# Mutations in a nanobody designed against Immunity protein 50

The target was Immunity protein 50 from *Paenibacillus*.

Target sequence: MNKYKALISDFDQAKRNFGYLTSFNLSRGTEIEGFQVTLQITLAQSTFDYGEQLSITFTGVKDLEVGQLTGLICWLYLDITDISKDQLEDIRFKVVEYENDIFSLYCSQIAFEIIGQELM

Starting nanobody, numbered sequentially along the chain: EVQLVESGGGLVQPGGSLTLSCAASGFTISYALMAWYRQAPGKKRELVAAILPLDETYYMDSVKGRFTISRDNAKNSVYLQMNSLRAEDTAVYYCARILSFNGNIYSWGQGTLVTVSS

Structure prediction before any mutation:
Amino acid sequence: MNKYKALISDFDQAKRNFGYLTSFNLSRGTEIEGFQVTLQITLAQSTFDYGEQLSITFTGVKDLEVGQLTGLICWLYLDITDISKDQLEDIRFKVVEYENDIFSLYCSQIAFEIIGQELM
Amino acid sequence: EVQLVESGGGLVQPGGSLTLSCAASGFTISYALMAWYRQAPGKKRELVAAILPLDETYYMDSVKGRFTISRDNAKNSVYLQMNSLRAEDTAVYYCARILSFNGNIYSWGQGTLVTVSS
């Protein structure tokens, strides 16, 4: 689907300068979201200055596998594959952190945006 | 400087309709997770509707079929069309930029008051 390829292309461009994992928030939604699982992470540009960060939210998460989250801070390398044509379910993306095996998952939607400090 | 500015609130009779608008600045909404929340007097804020990239939408049960969330990426704006309004829909409505469904809210607007009364 062209819209999924466009999302992945825009994600890859936004991700280019962000990689140091600074937060990892797993949550389950209410009945409104059908109790779907959401993973929200933030990535910093450097270990010294967390000013701007990339916020990434994966919704409809399935088969989450998590590696060593408490080890040394490392740069994440994310591979996102459009698998919507291969699935009968509402799973559209396969996401793999491939350098450090920090996590992998399947999900239905990806949101992302650059965030900064709003208040002191 | 992120800003969300809501408009379109007012006084309306039961069964009536209103369209709320939310103009976003300081960020691009295209791939953001956007939502409307509401807060009635003496009650907690509650999620009303959310819209995801690629236009998947979610609604609380009591507004399903009556409210429609939408967005216009070119205008960097989010909308809430409210039809068949009821007295219990009376609240201050807030546009929100959220990071997750569980109240991980990045920023809020100042709100717009909707009053449903005869």
């Amino acid at each position: 689907m062209n819209k999924y390829k466009a999302l992945i292309s825009d994600f890859d461009q936004a991700k280019r300068n962000f990689g140091y994992l600074t937060s990892f928030n797993l949550s389950r939604g209410t009945e409104i979201e059908g109790f779907q699982v959401t993973l929200q992470i933030t990535l910093a540009q450097s270990t010294f200055d967390y000013g701007e960060q990339l916020s990434i939210t994966f919704t409809g998460v399935k088969d989450l596998e998590v590696g060593q989250l408490t080890g040394l801070i490392c740069w994440l390398y994310l591979d996102i594959t459009d698998i919507s044509k291969d699935q009968l379910e509402d799973i559209r993306f396969k996401v793999v952190e491939y350098e450090n095996d920090i996590f992998s998952l399947y999900c239905s939607q990806i949101a992302f945006e650059i965030i900064g400090q709003e208040l002191m | 400087e992120v800003q969300l500015v809501e408009s379109g609130g007012g006084l309306v009779q039961p069964g009536g309709s209103l369209t709320l608008s939310c103009a976003a600045s300081g960020f691009t909404i295209s791939y953001a997770l956007m939502a409307w929340y509401r807060q009635a007097p003496g009650k907690k804020r509650e999620l009303v509707a959310a819209i995801l990239p690629l236009d998947e939408t979610y609604y609380m049960d009591s507004v399903k079929g009556r409210f429609t969330i939408s967005r216009d990426n070119a205008k960097n704006s989010v909308y809430l069309q409210m039809n068949s309004l009821r007295a219990e829909d009376t609240a201050v409505y807030y546009c929100a930029r959220i990071l997750s469904f569980n109240g991980n809210i990045y920023s809020w607007g100042q709100g717009t008051l909707v009053t449903v009364s005869s």

All structures and binding effects described here were computed rather than measured, and may not hold in an experiment.

## Design 1

Binding was predicted to be severely impaired by mutating the binder's proline 53 to isoleucine and arginine 97 to lysine. Pro53, in CDR2, had rested against target Ala111, while Arg97, in CDR3, formed a salt bridge with target Glu113. The mutant could not be placed reliably. Lysine keeps the charge but has less reach, and losing proline can loosen a loop, so either could have been responsible. The starting sequence remained the working design.

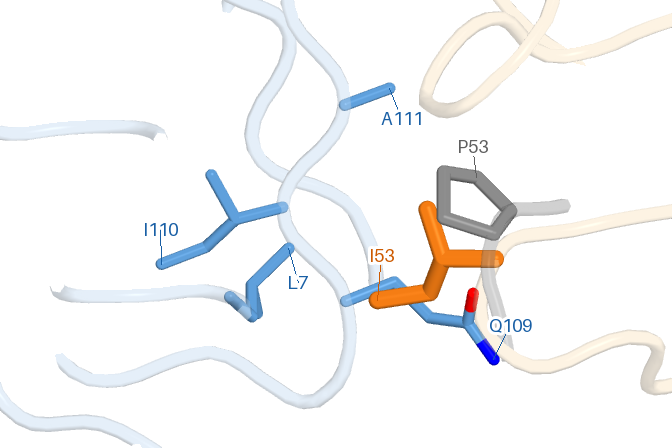
Proline 53 to isoleucine, with the old side chain gray, the new one orange, and target Leu7, Gln109, Ile110 and Ala111 blue. Throughout, dashed lines are the polar contacts of just the one model drawn; some don't hold up in repeat predictions, and the text doesn't count them.

## Design 2

With tyrosine 31 to valine and tyrosine 58 to leucine, the binder's predicted affinity fell steeply. Tyr31, in CDR1, had nestled against target Leu7, Asp10 and Phe112, hydrogen bonding to Asp10. Tyr58, in CDR2, had lain against target Ile32 and Glu33 and bonded to Gln36. No dependable complex emerged, perhaps because these smaller side chains lack both ring and hydroxyl.

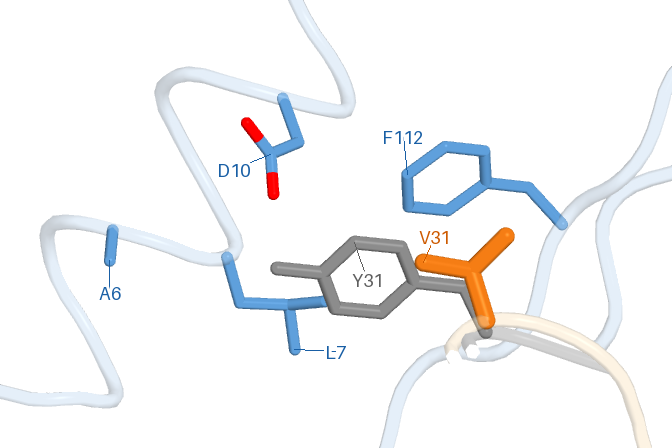
Tyrosine 31 to valine, beside target Ala6, Leu7, Asp10 and Phe112.

## Design 3

According to the structural model, phenylalanine 27 to leucine with tyrosine 31 to proline greatly decreased binding. Binder Phe27 had only grazed target Glu113, whereas Tyr31 shared a main-chain hydrogen bond with target Phe112. The mutant's placement was uncertain. Proline seemed the likelier culprit, since it removes the aromatic ring, constrains the backbone and has no amide hydrogen to donate.

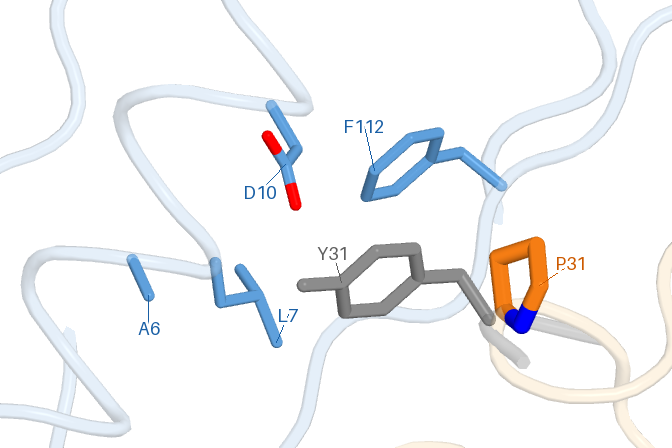
Tyrosine 31 to proline, overlaid on the earlier pose near target Leu7, Asp10 and Phe112.

## Design 4

After serine 100 to alanine, the modelled interface was about as stable as before. In CDR3, Ser100 had brushed target Thr38, and alanine lightly touched both Thr38 and Ser27, suggesting that the hydroxyl contributed little. Binder Leu33 also settled against target Thr57 and Ala111, without evident benefit. The mutation was not kept.

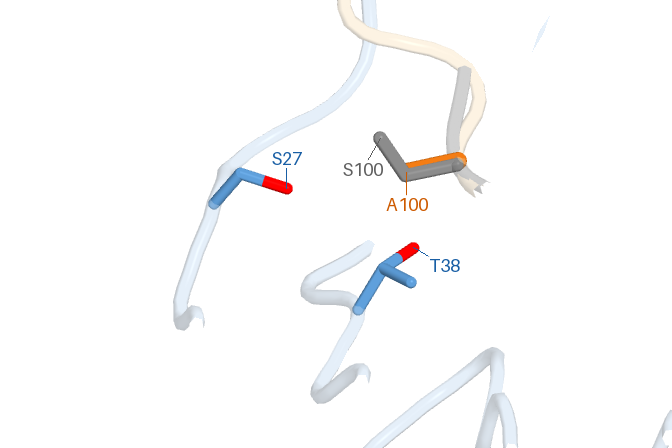
Serine 100 to alanine, with target Ser27 and Thr38.

## Design 5

Put simply, phenylalanine 27 to tyrosine with asparagine 102 to aspartate was expected to leave the binder sticking much as before. Tyr27 stayed at the fringe of target Glu113. Asn102 had hydrogen bonded to target Ser27 and the backbone of Arg28, whereas Asp102 only skimmed Ser27. Those bonds therefore looked dispensable, possibly because water could replace them. The working design was unchanged.

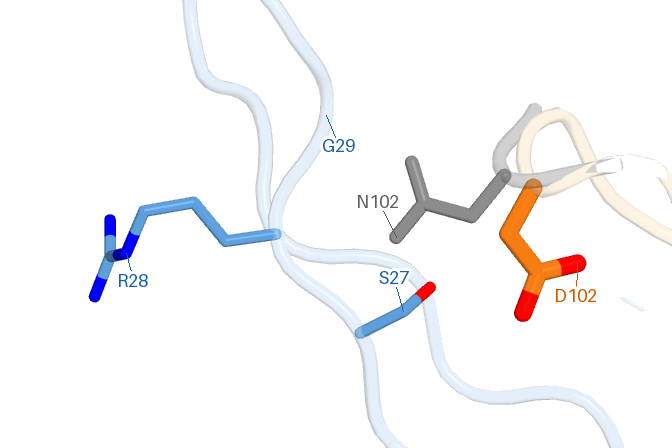
Asparagine 102 to aspartate, beside target Ser27, Arg28 and Gly29.

## Design 6

Leucine 52 to phenylalanine with tyrosine 59 to isoleucine was, by prediction, probably a neutral change. Phe52 lay against target Thr59 and Gln109 as leucine had, while binder position 59 lost its faint contact with target Ile32. There seemed to be room for a ring at 52 but no clear reward, and neither mutation was retained.

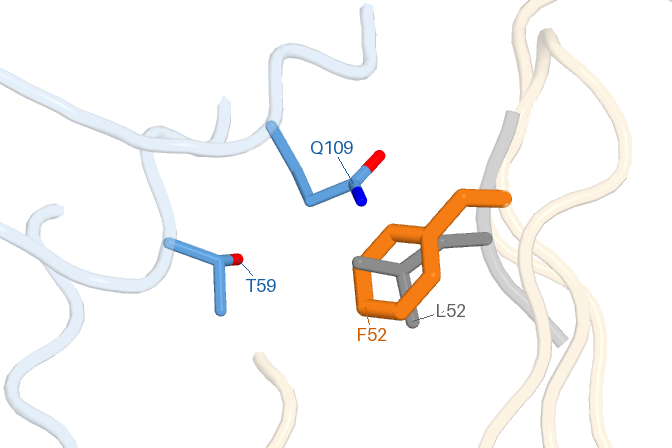
Leucine 52 to phenylalanine, with target Thr59 and Gln109.

## Design 7

Predicted binding was improved by glutamate 56 to aspartate. This CDR2 residue kept its salt bridge with target Arg92 but stopped leaning on Gln109, and binder Asn102 lost its hydrogen bond to target Ser27. Those losses did not explain the gain, although a shorter acid may sacrifice less freedom of motion in forming the same ion pair. This became the working design.

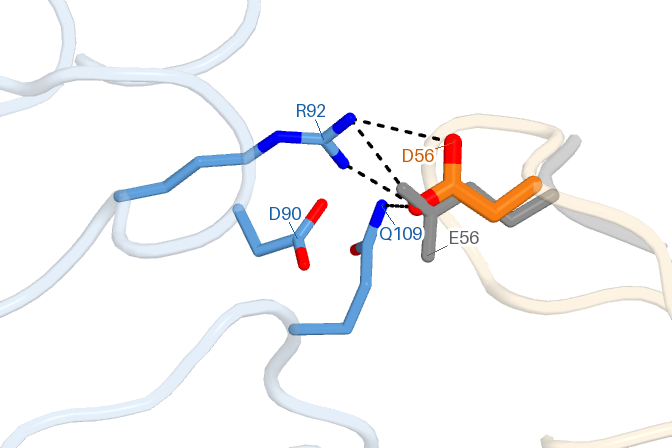
Glutamate 56 to aspartate, near target Asp90, Arg92 and Gln109.

## Design 8

With leucine 54 to asparagine and serine 107 to valine, computed affinity dropped far below that of the working design. Leu54 had sat among target Lys3, Tyr4, Leu7 and Gln109, while Ser107 made no consistent contact. No trustworthy binding mode remained. Putting a polar amide against the nonpolar part of that helix was the likelier cause, though Val107 might have disturbed CDR3.

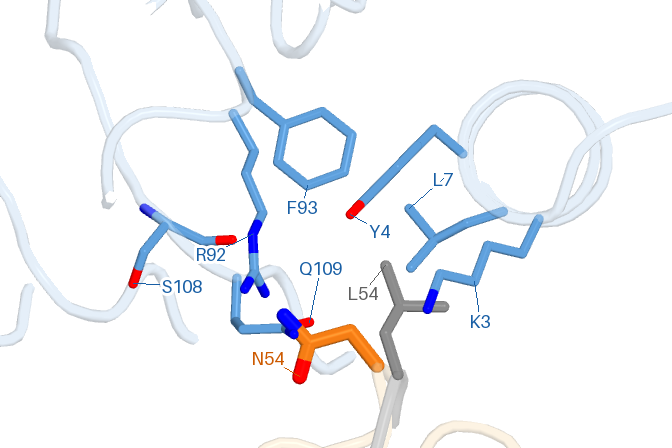
Leucine 54 to asparagine, overlaid on the earlier pose near target Lys3, Tyr4, Leu7 and Gln109.

## Design 9

In the structural model, leucine 99 to isoleucine with tyrosine 106 to phenylalanine decreased binding. Ile99 still met target Gln40 but lost the backbone hydrogen bond to Thr57, perhaps because branching near the main chain shifted CDR3. Tyr106 had covered target Ile115 and bonded to the Gly116 backbone, whereas Phe106, lacking the hydroxyl, lay against Glu113 instead. Binder Leu33 gained contact with target Ala111, apparently too little to compensate.

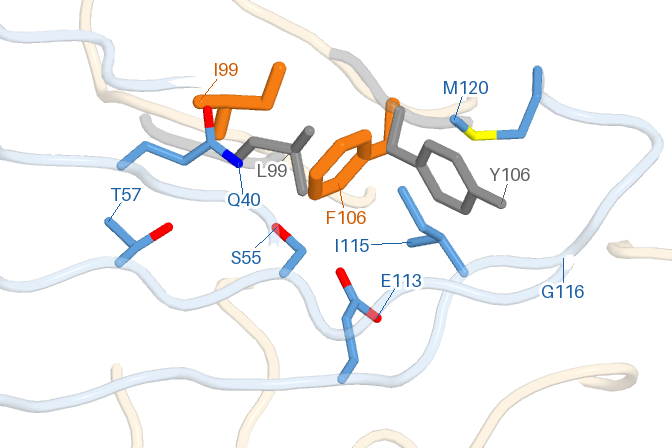
Leucine 99 to isoleucine and tyrosine 106 to phenylalanine, with target Gln40, Thr57, Glu113, Ile115 and Gly116.

## Design 10

The interface after threonine 28 to tyrosine and leucine 99 to asparagine was predicted to be much less stable. Binder Thr28 had no lasting target contact, so suspicion fell on losing Leu99, whose fit against target Gln40 may have held its backbone in place beside Thr57. The mutant complex was too uncertain to confirm this.

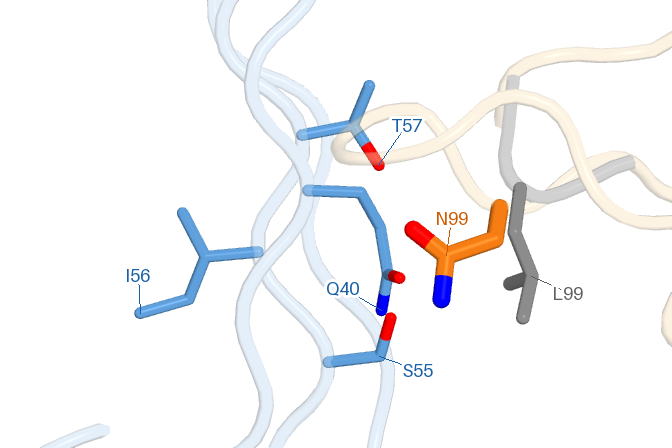
Leucine 99 to asparagine, overlaid on the earlier pose near target Gln40, Ser55 and Thr57.

## Design 11

In short, serine 100 to glutamine with tyrosine 106 to glutamate was expected to make the binder stick far less tightly. Ser100 had only grazed target Ser27 and Thr38, while Tyr106 engaged Ile115 and Gly116. The new side chains could not be located with confidence. Glutamate plausibly did more harm, removing the ring and bringing negative charge toward target Glu113 and Glu118.

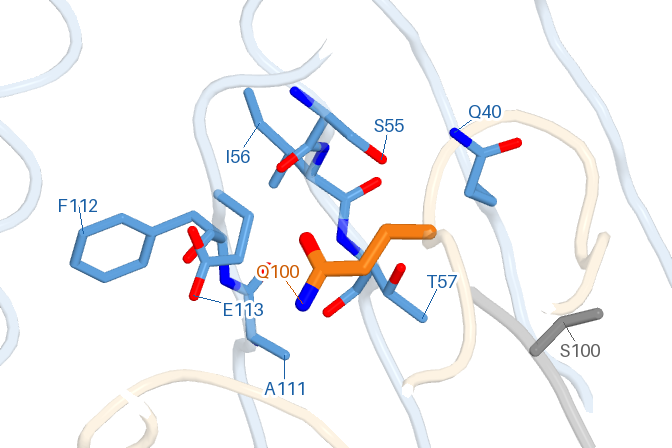
Serine 100 to glutamine, overlaid on the earlier pose with target Gln40, Thr57 and Glu113.

## Design 12

Leucine 54 to aspartate with leucine 99 to glutamine gave what was predicted to be a much worse binder. Leu54 had supported CDR2 on the target's N-terminal helix, and Leu99 had supported CDR3 at target Gln40 and Thr57. No convincing complex formed. Burying polar groups, especially a charged one, carries a cost in shed water that either site may have failed to repay.

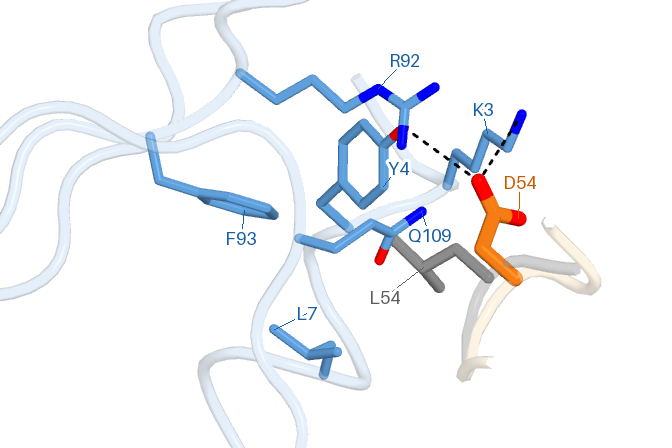
Leucine 54 to aspartate, with target Lys3, Tyr4, Leu7 and Gln109.

## Design 13

Modelled binding was heavily impaired by tyrosine 31 to lysine with phenylalanine 101 to asparagine. The Tyr31 ring had met target Leu7, Asp10 and Phe112, and Phe101 had lain across target Glu33 and Thr59. The mutant had no well-defined position. Any attraction between lysine and Asp10 apparently could not offset the lost aromatic surface, though each mutation's share was unresolved.

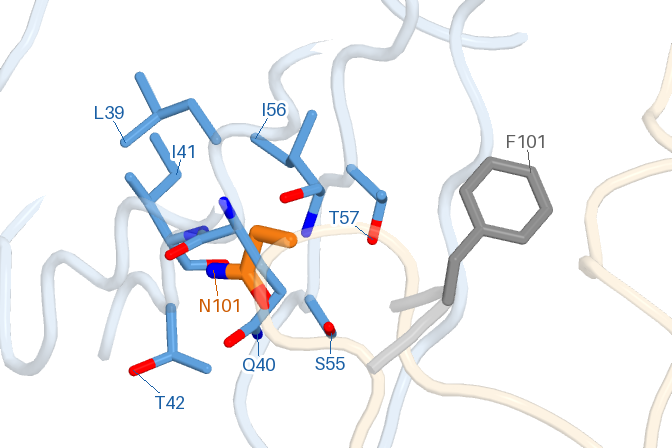
Phenylalanine 101 to asparagine, overlaid on the earlier pose with target Gln40, Ser55 and Thr57.

## Design 14

With alanine 32 to asparagine, predicted affinity moved downward. Ala32, in CDR1, had lightly touched target Ala111, Phe112 and Glu113, and asparagine pressed against Glu113 and hydrogen bonded to it. Binder Leu33 gained contact with target Thr57 and Ala111, and Leu54 a backbone hydrogen bond to target Gln109. These additions did not explain the decline; perhaps dehydrating the amide cost more than its bond returned.

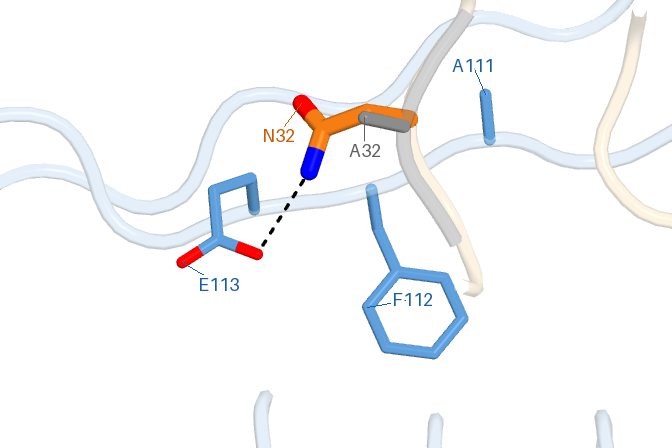
Alanine 32 to asparagine, beside target Ala111, Phe112 and Glu113.

## Design 15

According to the model, leucine 99 to alanine with tyrosine 106 to methionine sharply decreased binding. The original CDR3 residues had engaged target Gln40, Thr57, Ile115 and Gly116, and no reliable arrangement replaced that one. Both substitutes are nonpolar, which suggested that hydrophobicity alone was insufficient without leucine's bulk, tyrosine's ring and hydroxyl, or both.

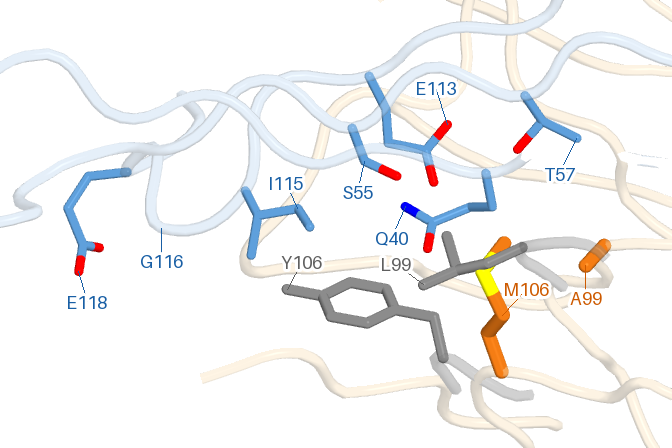
Leucine 99 to alanine and tyrosine 106 to methionine, with target Gln40, Thr57, Ile115 and Gly116.

## Design 16

After alanine 32 to valine and tyrosine 58 to arginine, the interface was predicted to be more stable. Val32 turned a glancing contact with target Glu113 into real packing, without asparagine's polar group. Arg58 gave up tyrosine's contact with target Glu33 and its bond to Gln36, only brushing Ile32 and Gln36, though its charge may have suited that acidic loop. Binder Leu33 again met target Thr57 and Ala111. Neither mutation could be credited alone, and both joined Asp56 in the working design.

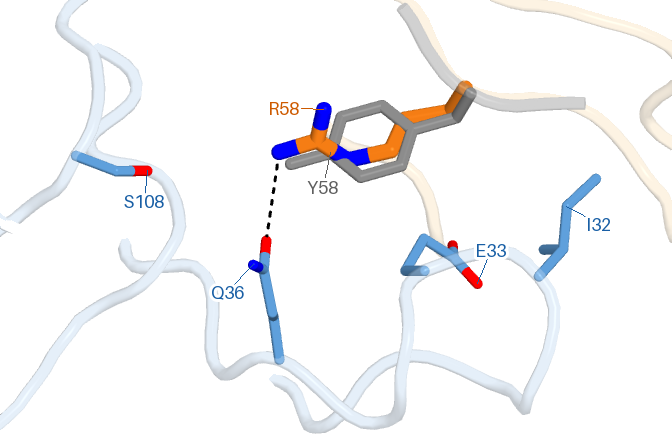
Tyrosine 58 to arginine, near target Ile32, Glu33, Gln36 and Ser108.

## Design 17

Put simply, leucine 33 to isoleucine with serine 100 to aspartate was expected to make the binder stick more tightly. Ile33 kept leucine's contacts with target Thr57 and Ala111. Ser100 had skimmed target Thr38 and Gln40, and Asp100 grazed only Thr38, while binder Leu99 now also reached target Glu113. These small differences gave no firm explanation, though either mutation might have settled its loop more favorably. Both were kept.

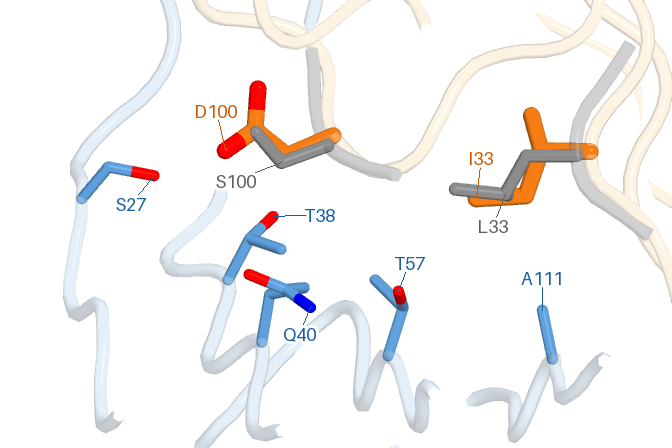
Leucine 33 to isoleucine and serine 100 to aspartate, with target Thr38, Gln40, Thr57 and Ala111.

## The best design and what the target favors

Design 17 was the best overall: EVQLVESGGGLVQPGGSLTLSCAASGFTISYVIMAWYRQAPGKKRELVAAILPLDDTRYMDSVKGRFTISRDNAKNSVYLQMNSLRAEDTAVYYCARILDFNGNIYSWGQGTLVTVSS

It carried Val32, Ile33, Asp56, Arg58 and Asp100, and was predicted to bind far better than the start, with moderate confidence in the modelled interface.

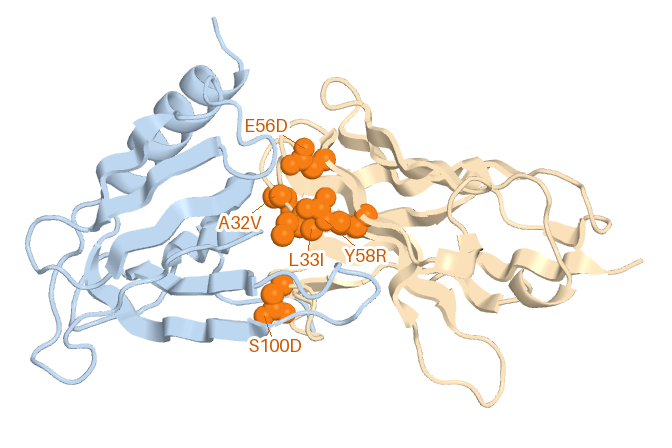
The whole final complex, with the target pale blue, the binder pale orange and the side chains that differ from the start as orange spheres.

The predictions favored keeping substantial side chains in all three binder loops: Tyr31 against target Leu7, Asp10 and Phe112; Leu54 on the target's N-terminal helix; Leu99 at target Gln40 and Thr57; and Tyr106 at target Ile115 and Gly116. Binder Pro53, Arg97 and Phe101, facing target Ala111, Glu113 and Glu33 respectively, also looked worth preserving. All were mutated only in pairs, so their individual importance remained an inference.

Predicted gains came around those anchors. The clearest was a short acid at binder position 56, opposite target Arg92. Compact, branched hydrophobic residues at 32 and 33 were favored in company with Arg58 and Asp100, while binder positions 27, 52, 59 and 102 tolerated some change.

The predictions argued against shrinking the hydrophobic anchors or replacing them with amides or charges, and against asparagine at 32, where extra hydrogen bonds accompanied weaker computed binding. On the whole, they favored close nonpolar packing supported by salt bridges to target Arg92 and Glu113.